# An antibody Fv against a bacterial rhodanese domain-containing protein

The starting design is an antibody Fv whose heavy chain (HC) and light chain (LC) sit across loops and helices of a bacterial rhodanese domain-containing protein.

Starting design: VH: QVQLQQPGAELVKPGASVKLSCKASGYTIKYYFMNWVKQRPGQGLEWIGNVQAKIDFTNYNEKFKNKATLTVDTSSSTAYMQLSSLTSDDSAFYYCVRKEGFELYYWGQGTLVTVSA VL: EIVMTQAAPSVPVTPGESVSISCRSSKSLLDGLGYNELNWFLQRPGQSPQLLIYRASNRASGVPDRFSGSGSETAFTLRTSRVEAEDVGVYYCMQTRLLPYTFGSGTKLELK

Target: MAIVRLIEADILKTWLDNDEAIVIDVREPVEYEAEHIKGSHPIPLGELSESHLSIAHGKKIVLHCMLGKRGGAACTKLLDNNPKLDIYNLRGGICAWKEAGFPVEK

All structures and binding outcomes here are computed, not measured. Numbering is sequential along each chain.

The HC covers the target loop from His41 to Ser49 and its neighbouring helices. HC Phe33 lies against target Ile43, Glu47 and His52, while HC Gln52 and Lys99 hydrogen-bond to the loop's backbone. Nearby, LC Arg97 forms a salt bridge with target Asp80. Each round mutates the best design so far, called the parent.

## Round 1: HC phenylalanine 33 to threonine, phenylalanine 57 to valine; LC glycine 32 to aspartate

These mutations probably impair predicted binding severely, so the parent stays. No reliable pose emerges. In the parent, both phenylalanines touch target His52, and shrinking them together may remove too much packing. The new aspartate could also repel target Asp80.

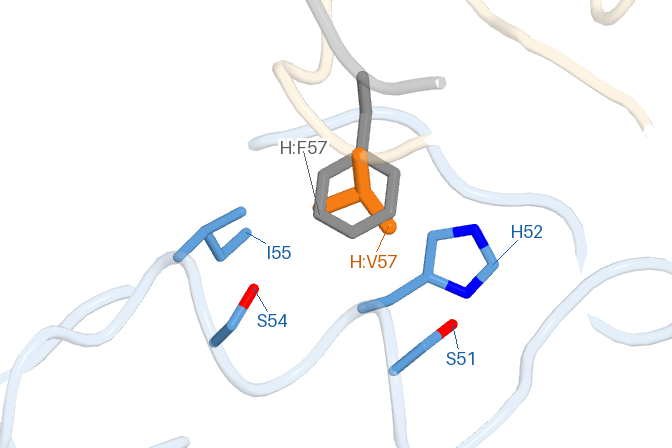
HC phenylalanine 57 to valine near target Ser51, His52 and Ile55, with the old side chain gray, the new orange and the target blue. Here and below, any dashes link polar atoms that lie close in one sampled model; the text goes by what most predictions agree on, which may be fewer bonds.

## Round 2: HC tyrosine 32 to phenylalanine, lysine 99 to histidine; LC aspartate 31 to glutamine, leucine 33 to valine

With these in place, predicted binding is far weaker than the parent's. HC Phe32 and LC Val33 keep their packing partners, and LC Gln31 only grazes the target. HC His99 hydrogen-bonds to target Glu47 instead of the Gly46 backbone. A shorter, mostly neutral side chain may suit this acidic spot poorly.

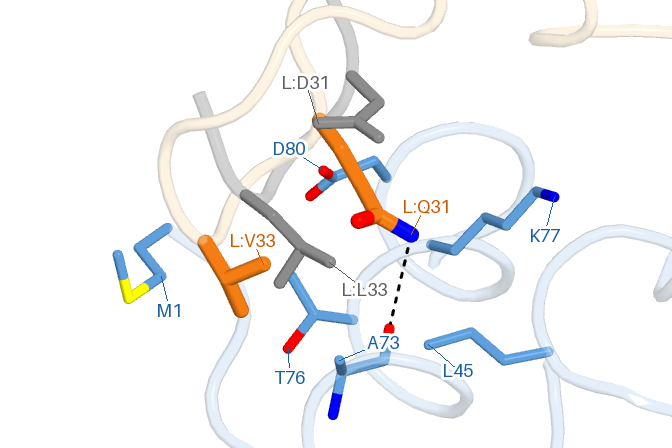
LC leucine 33 to valine and aspartate 31 to glutamine near target Ala73, Thr76 and Asp80.

## Round 3: HC threonine 28 to histidine, phenylalanine 33 to threonine; LC leucine 99 to lysine

This set appears highly detrimental to modelled binding. HC Thr33 and LC Lys99 hydrogen-bond to target Glu47 and Ser49, respectively. That may not repay the lost aromatic packing against target Ile43 and His52, or the hydrogen bond HC Thr28 makes to target Glu33 in the parent.

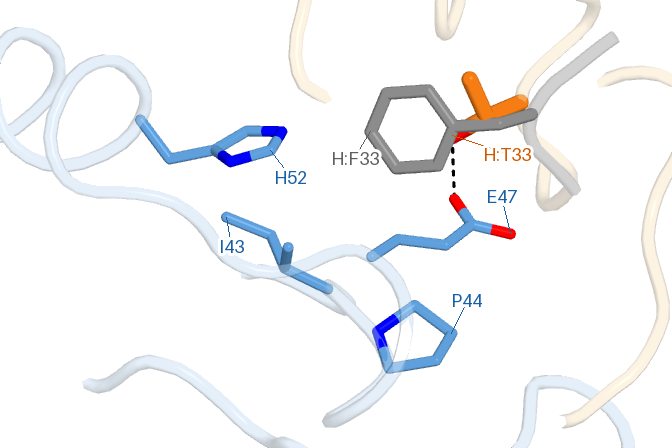
HC phenylalanine 33 to threonine near target Ile43, Glu47 and His52.

## Round 4: LC aspartate 31 to glutamate, arginine 97 to tyrosine

The pair probably improves predicted binding and enters the parent. LC Tyr97 gives up the salt bridge to target Asp80, but rests against Lys77, bonds to it through the backbone and hydrogen-bonds to Asn81. LC Lys27 and Leu98 also reach target Asn81. LC Glu31 makes only glancing contact, so tyrosine's fit along this helix is the likelier contributor, though neither mutation is tested alone.

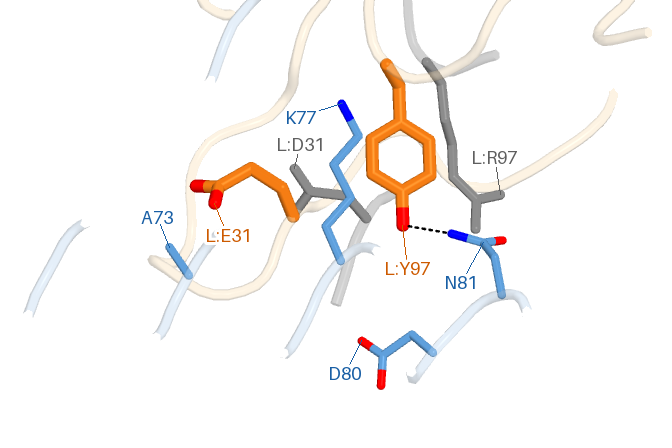
LC arginine 97 to tyrosine and aspartate 31 to glutamate near target Lys77, Asp80 and Asn81.

## Round 5: HC tyrosine 32 to methionine, asparagine 59 to aspartate, phenylalanine 102 to asparagine

With these mutations, computed binding is much weaker than the parent's. HC Met32 still touches target Pro29, and HC Asp59 exchanges target His52 for Ser49 as a hydrogen-bond partner. HC Asn102 loses the ring's contact with target Leu45 and Gly46, possibly uncovering a nonpolar patch.

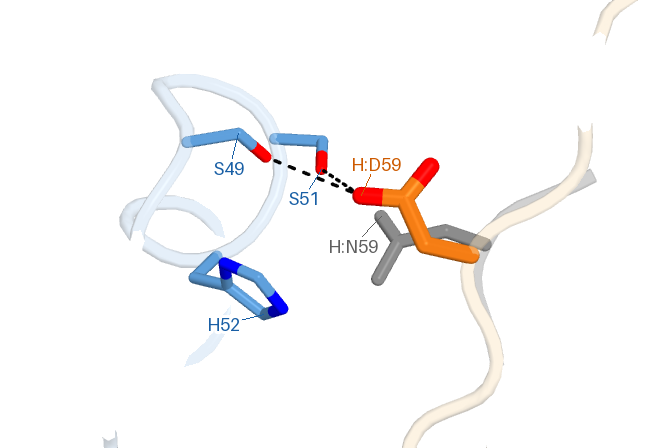
HC asparagine 59 to aspartate near target Ser49, Ser51 and His52.

## Round 6: HC glutamine 52 to isoleucine, lysine 54 to proline

The pair appears very damaging to predicted binding. Isoleucine cannot replace glutamine's hydrogen bond to the target Pro42 backbone, and proline loses lysine's packing against target Tyr32 and Pro42. Proline may also distort the HC loop.

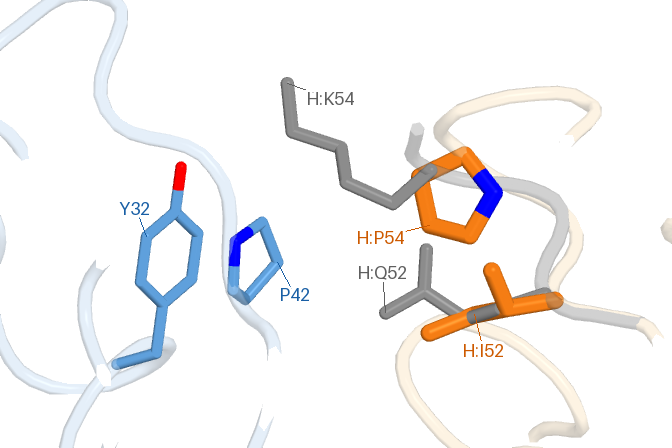
HC lysine 54 to proline and glutamine 52 to isoleucine near target Tyr32 and Pro42.

## Round 7: HC glutamine 52 to isoleucine, phenylalanine 57 to serine, phenylalanine 102 to leucine

These mutations probably weaken modelled binding greatly. The pose is too uncertain to read. Removing the hydrogen-bond donor beside target Pro42, along with the rings against target His52 and Leu45, plausibly loosens several parts of the interface at once.

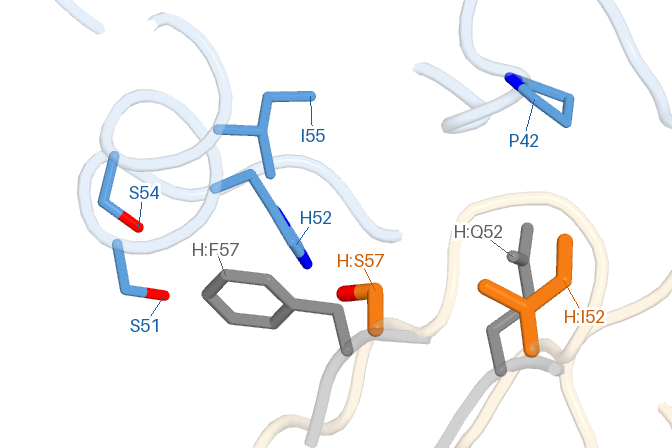
HC phenylalanine 57 to serine and glutamine 52 to isoleucine near target Pro42, His52 and Ile55.

## Round 8: HC phenylalanine 33 to methionine, glutamine 52 to tryptophan, isoleucine 55 to tryptophan, phenylalanine 57 to tyrosine

With this set, predicted binding falls far below the parent's, and no dependable pose results. In the parent, HC Gln52 and Ile55 lie along target His41 to Ile43, where tryptophans may be too bulky.

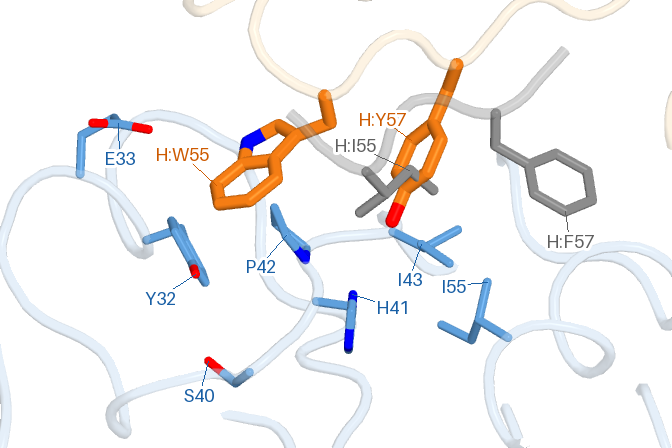
HC phenylalanine 57 to tyrosine and isoleucine 55 to tryptophan near target His41, Ile43 and Ile55.

## Round 9: HC lysine 54 to leucine, glutamate 100 to arginine; LC tyrosine 97 to tryptophan

The combination appears strongly detrimental to computed binding. HC Leu54 preserves lysine's packing, and HC Arg100 remains peripheral. LC Trp97 holds target Lys77 but loses the bond to Asn81, while HC Lys99 releases target Gly46 and Glu47. Either loss, or the charge changes, could matter.

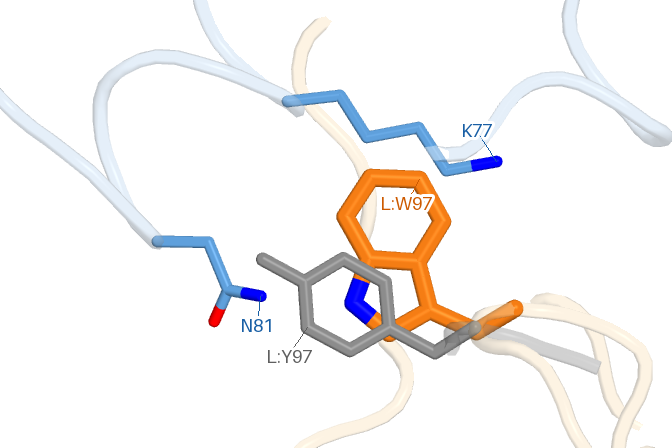
LC tyrosine 97 to tryptophan near target Lys77 and Asn81.

## Round 10: LC leucine 33 to aspartate, tyrosine 97 to arginine

The pair probably impairs predicted binding sharply. LC Asp33 leaves target Ala73 and gains a backbone hydrogen bond with Lys69. LC Arg97 keeps the backbone bond to target Lys77 but lacks tyrosine's packing and Asn81 bond, suggesting that those side-chain contacts count.

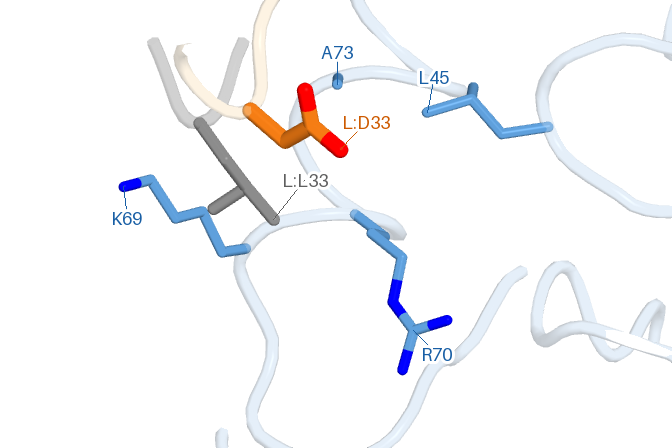
LC leucine 33 to aspartate near target Lys69 and Ala73, with the old binder laid onto the new pose.

## Round 11: HC leucine 104 to glycine; LC tyrosine 97 to lysine, leucine 99 to aspartate

With these in place, expected binding is weaker than the parent's. LC Asp99 hydrogen-bonds to target Ser49 and Ser51, and HC position 104 stays off the interface. LC Lys97 restores a salt bridge to target Asp80, perhaps a poor exchange for tyrosine's contacts.

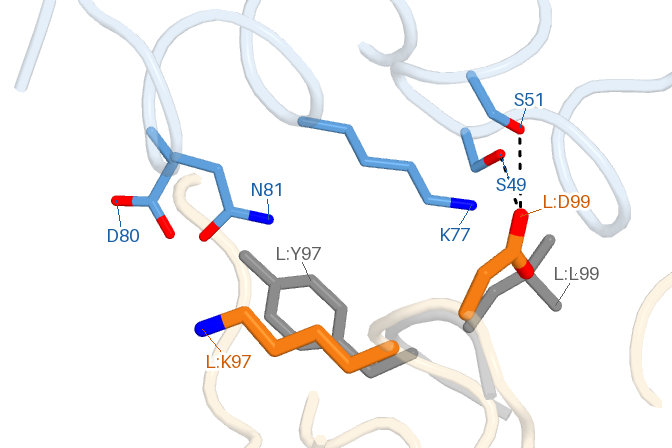
LC tyrosine 97 to lysine and leucine 99 to aspartate near target Ser49, Ser51 and Asp80.

## Round 12: HC tyrosine 32 to phenylalanine, lysine 54 to isoleucine, glycine 101 to alanine

This set appears very harmful to modelled binding, with no trustworthy pose to explain why. The parent's HC Gly101 bonds through its backbone to target Glu28, and an added methyl might disfavor that loop shape.

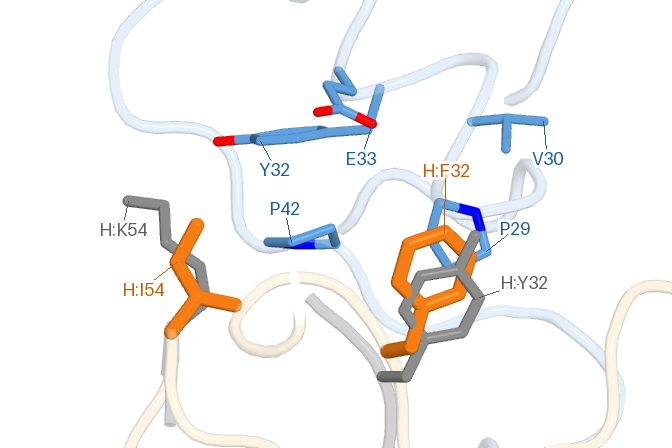
HC lysine 54 to isoleucine and tyrosine 32 to phenylalanine near target Pro29, Tyr32 and Pro42.

## Round 13: HC alanine 53 to serine, lysine 54 to tyrosine; LC tyrosine 97 to arginine

These mutations probably impair predicted binding. HC Ser53 makes no lasting contact, while HC Tyr54 keeps lysine's packing and adds a hydrogen bond to target Tyr32. LC Arg97 merely brushes the target, and the LC contacts with target Asn81 vanish, which may outweigh that gain.

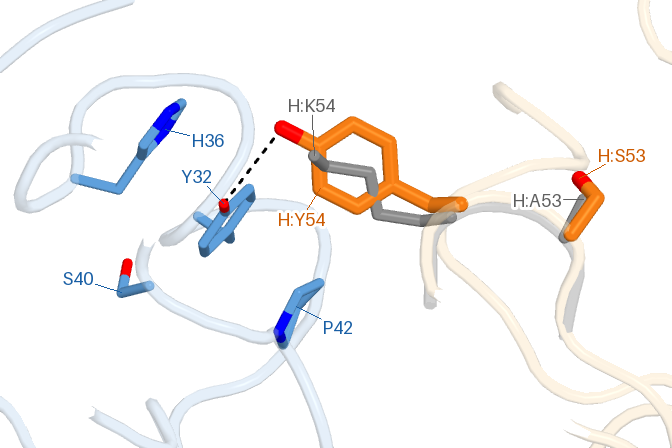
HC lysine 54 to tyrosine and alanine 53 to serine near target Tyr32 and Pro42.

## Round 14: HC tyrosine 32 to threonine, phenylalanine 33 to tyrosine; LC lysine 27 to valine, leucine 33 to phenylalanine

With these mutations, computed binding is far weaker than the parent's, and the pose is unresolved. LC Val27 cannot supply lysine's hydrogen bond to target Asn81. The enlarged HC and LC side chains at position 33 might crowd target Ile43 and Ala73, respectively.

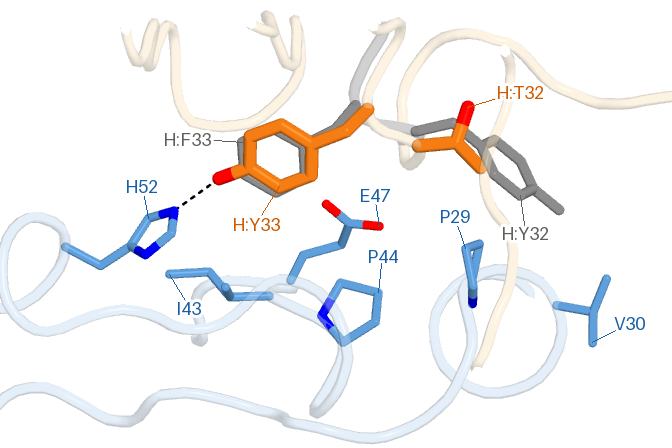
HC phenylalanine 33 to tyrosine and tyrosine 32 to threonine near target Pro29, Ile43 and Glu47.

## Round 15: HC tyrosine 31 to isoleucine, lysine 99 to arginine; LC leucine 33 to aspartate, leucine 99 to aspartate

The combination appears beneficial to predicted binding and becomes the parent. HC Ile31 trades target Tyr32 for the nonpolar rings of Pro29 and Pro42. HC Arg99 preserves lysine's charge and contacts. LC Asp99 turns packing against target Ser49 into a hydrogen bond, LC Asp33 touches target Ala73, and LC Glu31 gains a salt bridge to target Lys77. Both aspartates also occur in rejected sets, so their companions seem to matter.

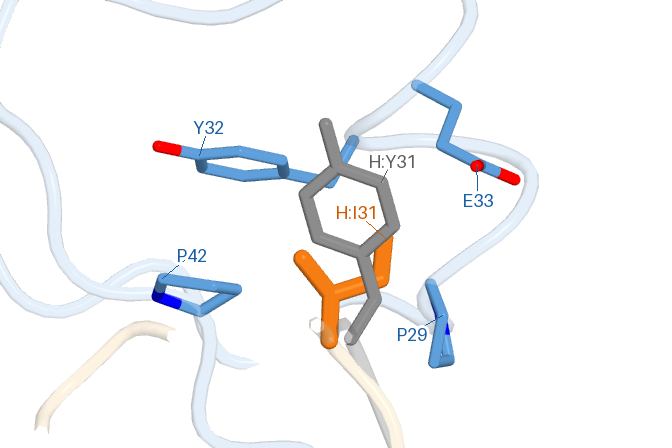
HC tyrosine 31 to isoleucine near target Pro29, Glu33 and Pro42.

## Round 16: HC phenylalanine 57 to valine, leucine 104 to alanine; LC threonine 96 to alanine

These mutations probably improve predicted binding and are kept. HC Val57 retains only target His52, and neither alanine makes much contact. Elsewhere, HC Arg99 forms salt bridges with target Glu28 and Glu47, while HC hydrogen bonds involving HC Gly101 and target Gly46 disappear. Smaller side chains may let the loops resettle. Valine's acceptance here suggests that round 1 suffers from its other mutations or their combination with it.

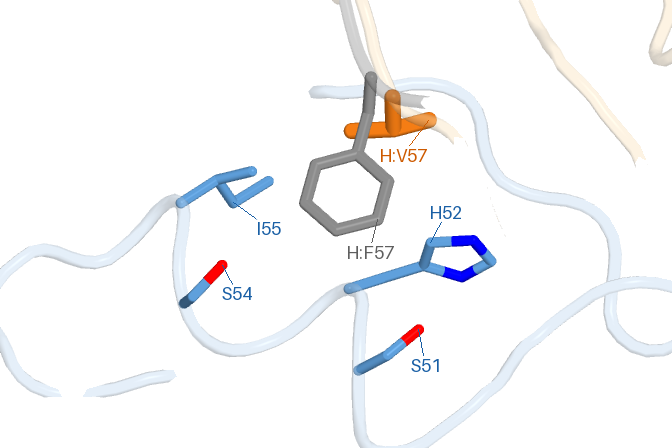
HC phenylalanine 57 to valine near target Ser51, His52 and Ile55.

## The resulting design

The best design combines rounds 4, 15 and 16. It has a confidently modelled interface and is predicted to bind far better than the start.

Final design: VH: QVQLQQPGAELVKPGASVKLSCKASGYTIKIYFMNWVKQRPGQGLEWIGNVQAKIDVTNYNEKFKNKATLTVDTSSSTAYMQLSSLTSDDSAFYYCVRREGFEAYYWGQGTLVTVSA VL: EIVMTQAAPSVPVTPGESVSISCRSSKSLLEGDGYNELNWFLQRPGQSPQLLIYRASNRASGVPDRFSGSGSETAFTLRTSRVEAEDVGVYYCMQAYLDPYTFGSGTKLELK

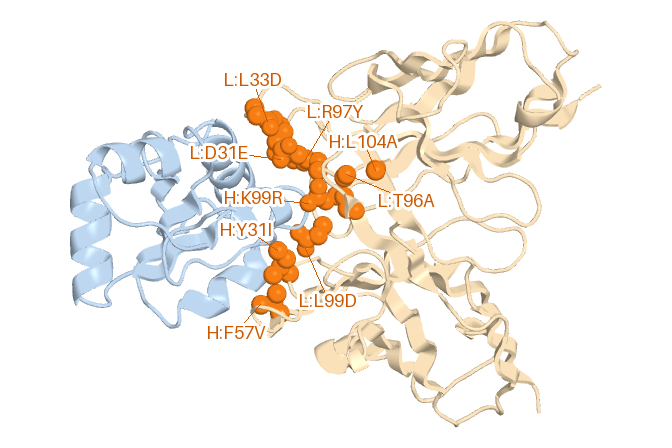
The final complex, with the target pale blue, the binder pale orange and side chains that differ from the start as orange spheres.

## What the target wants

Because mutations always come in groups, preferences at single positions are inferences. On the HC, the predictions favor Phe33 against target Ile43 and His52, a donor such as Gln52 for the target Pro42 backbone, and a long cation at 99 between target Glu28 and Glu47. Compact hydrophobic residues suffice at HC 31, 55 and 57.

On the LC, they favor Tyr97 against target Lys77, with an acid at LC 31 to pair with that lysine. Polar LC Asp99 and HC Asn59 suit the patch around target Ser49 and Ser51.

The predictions disfavor every tested set that replaces HC Tyr32, Phe33, Gln52, Lys54 or Phe102, or LC Tyr97. They also argue against giving up the packing of HC Phe33 or LC Tyr97 merely to gain a hydrogen bond or salt bridge.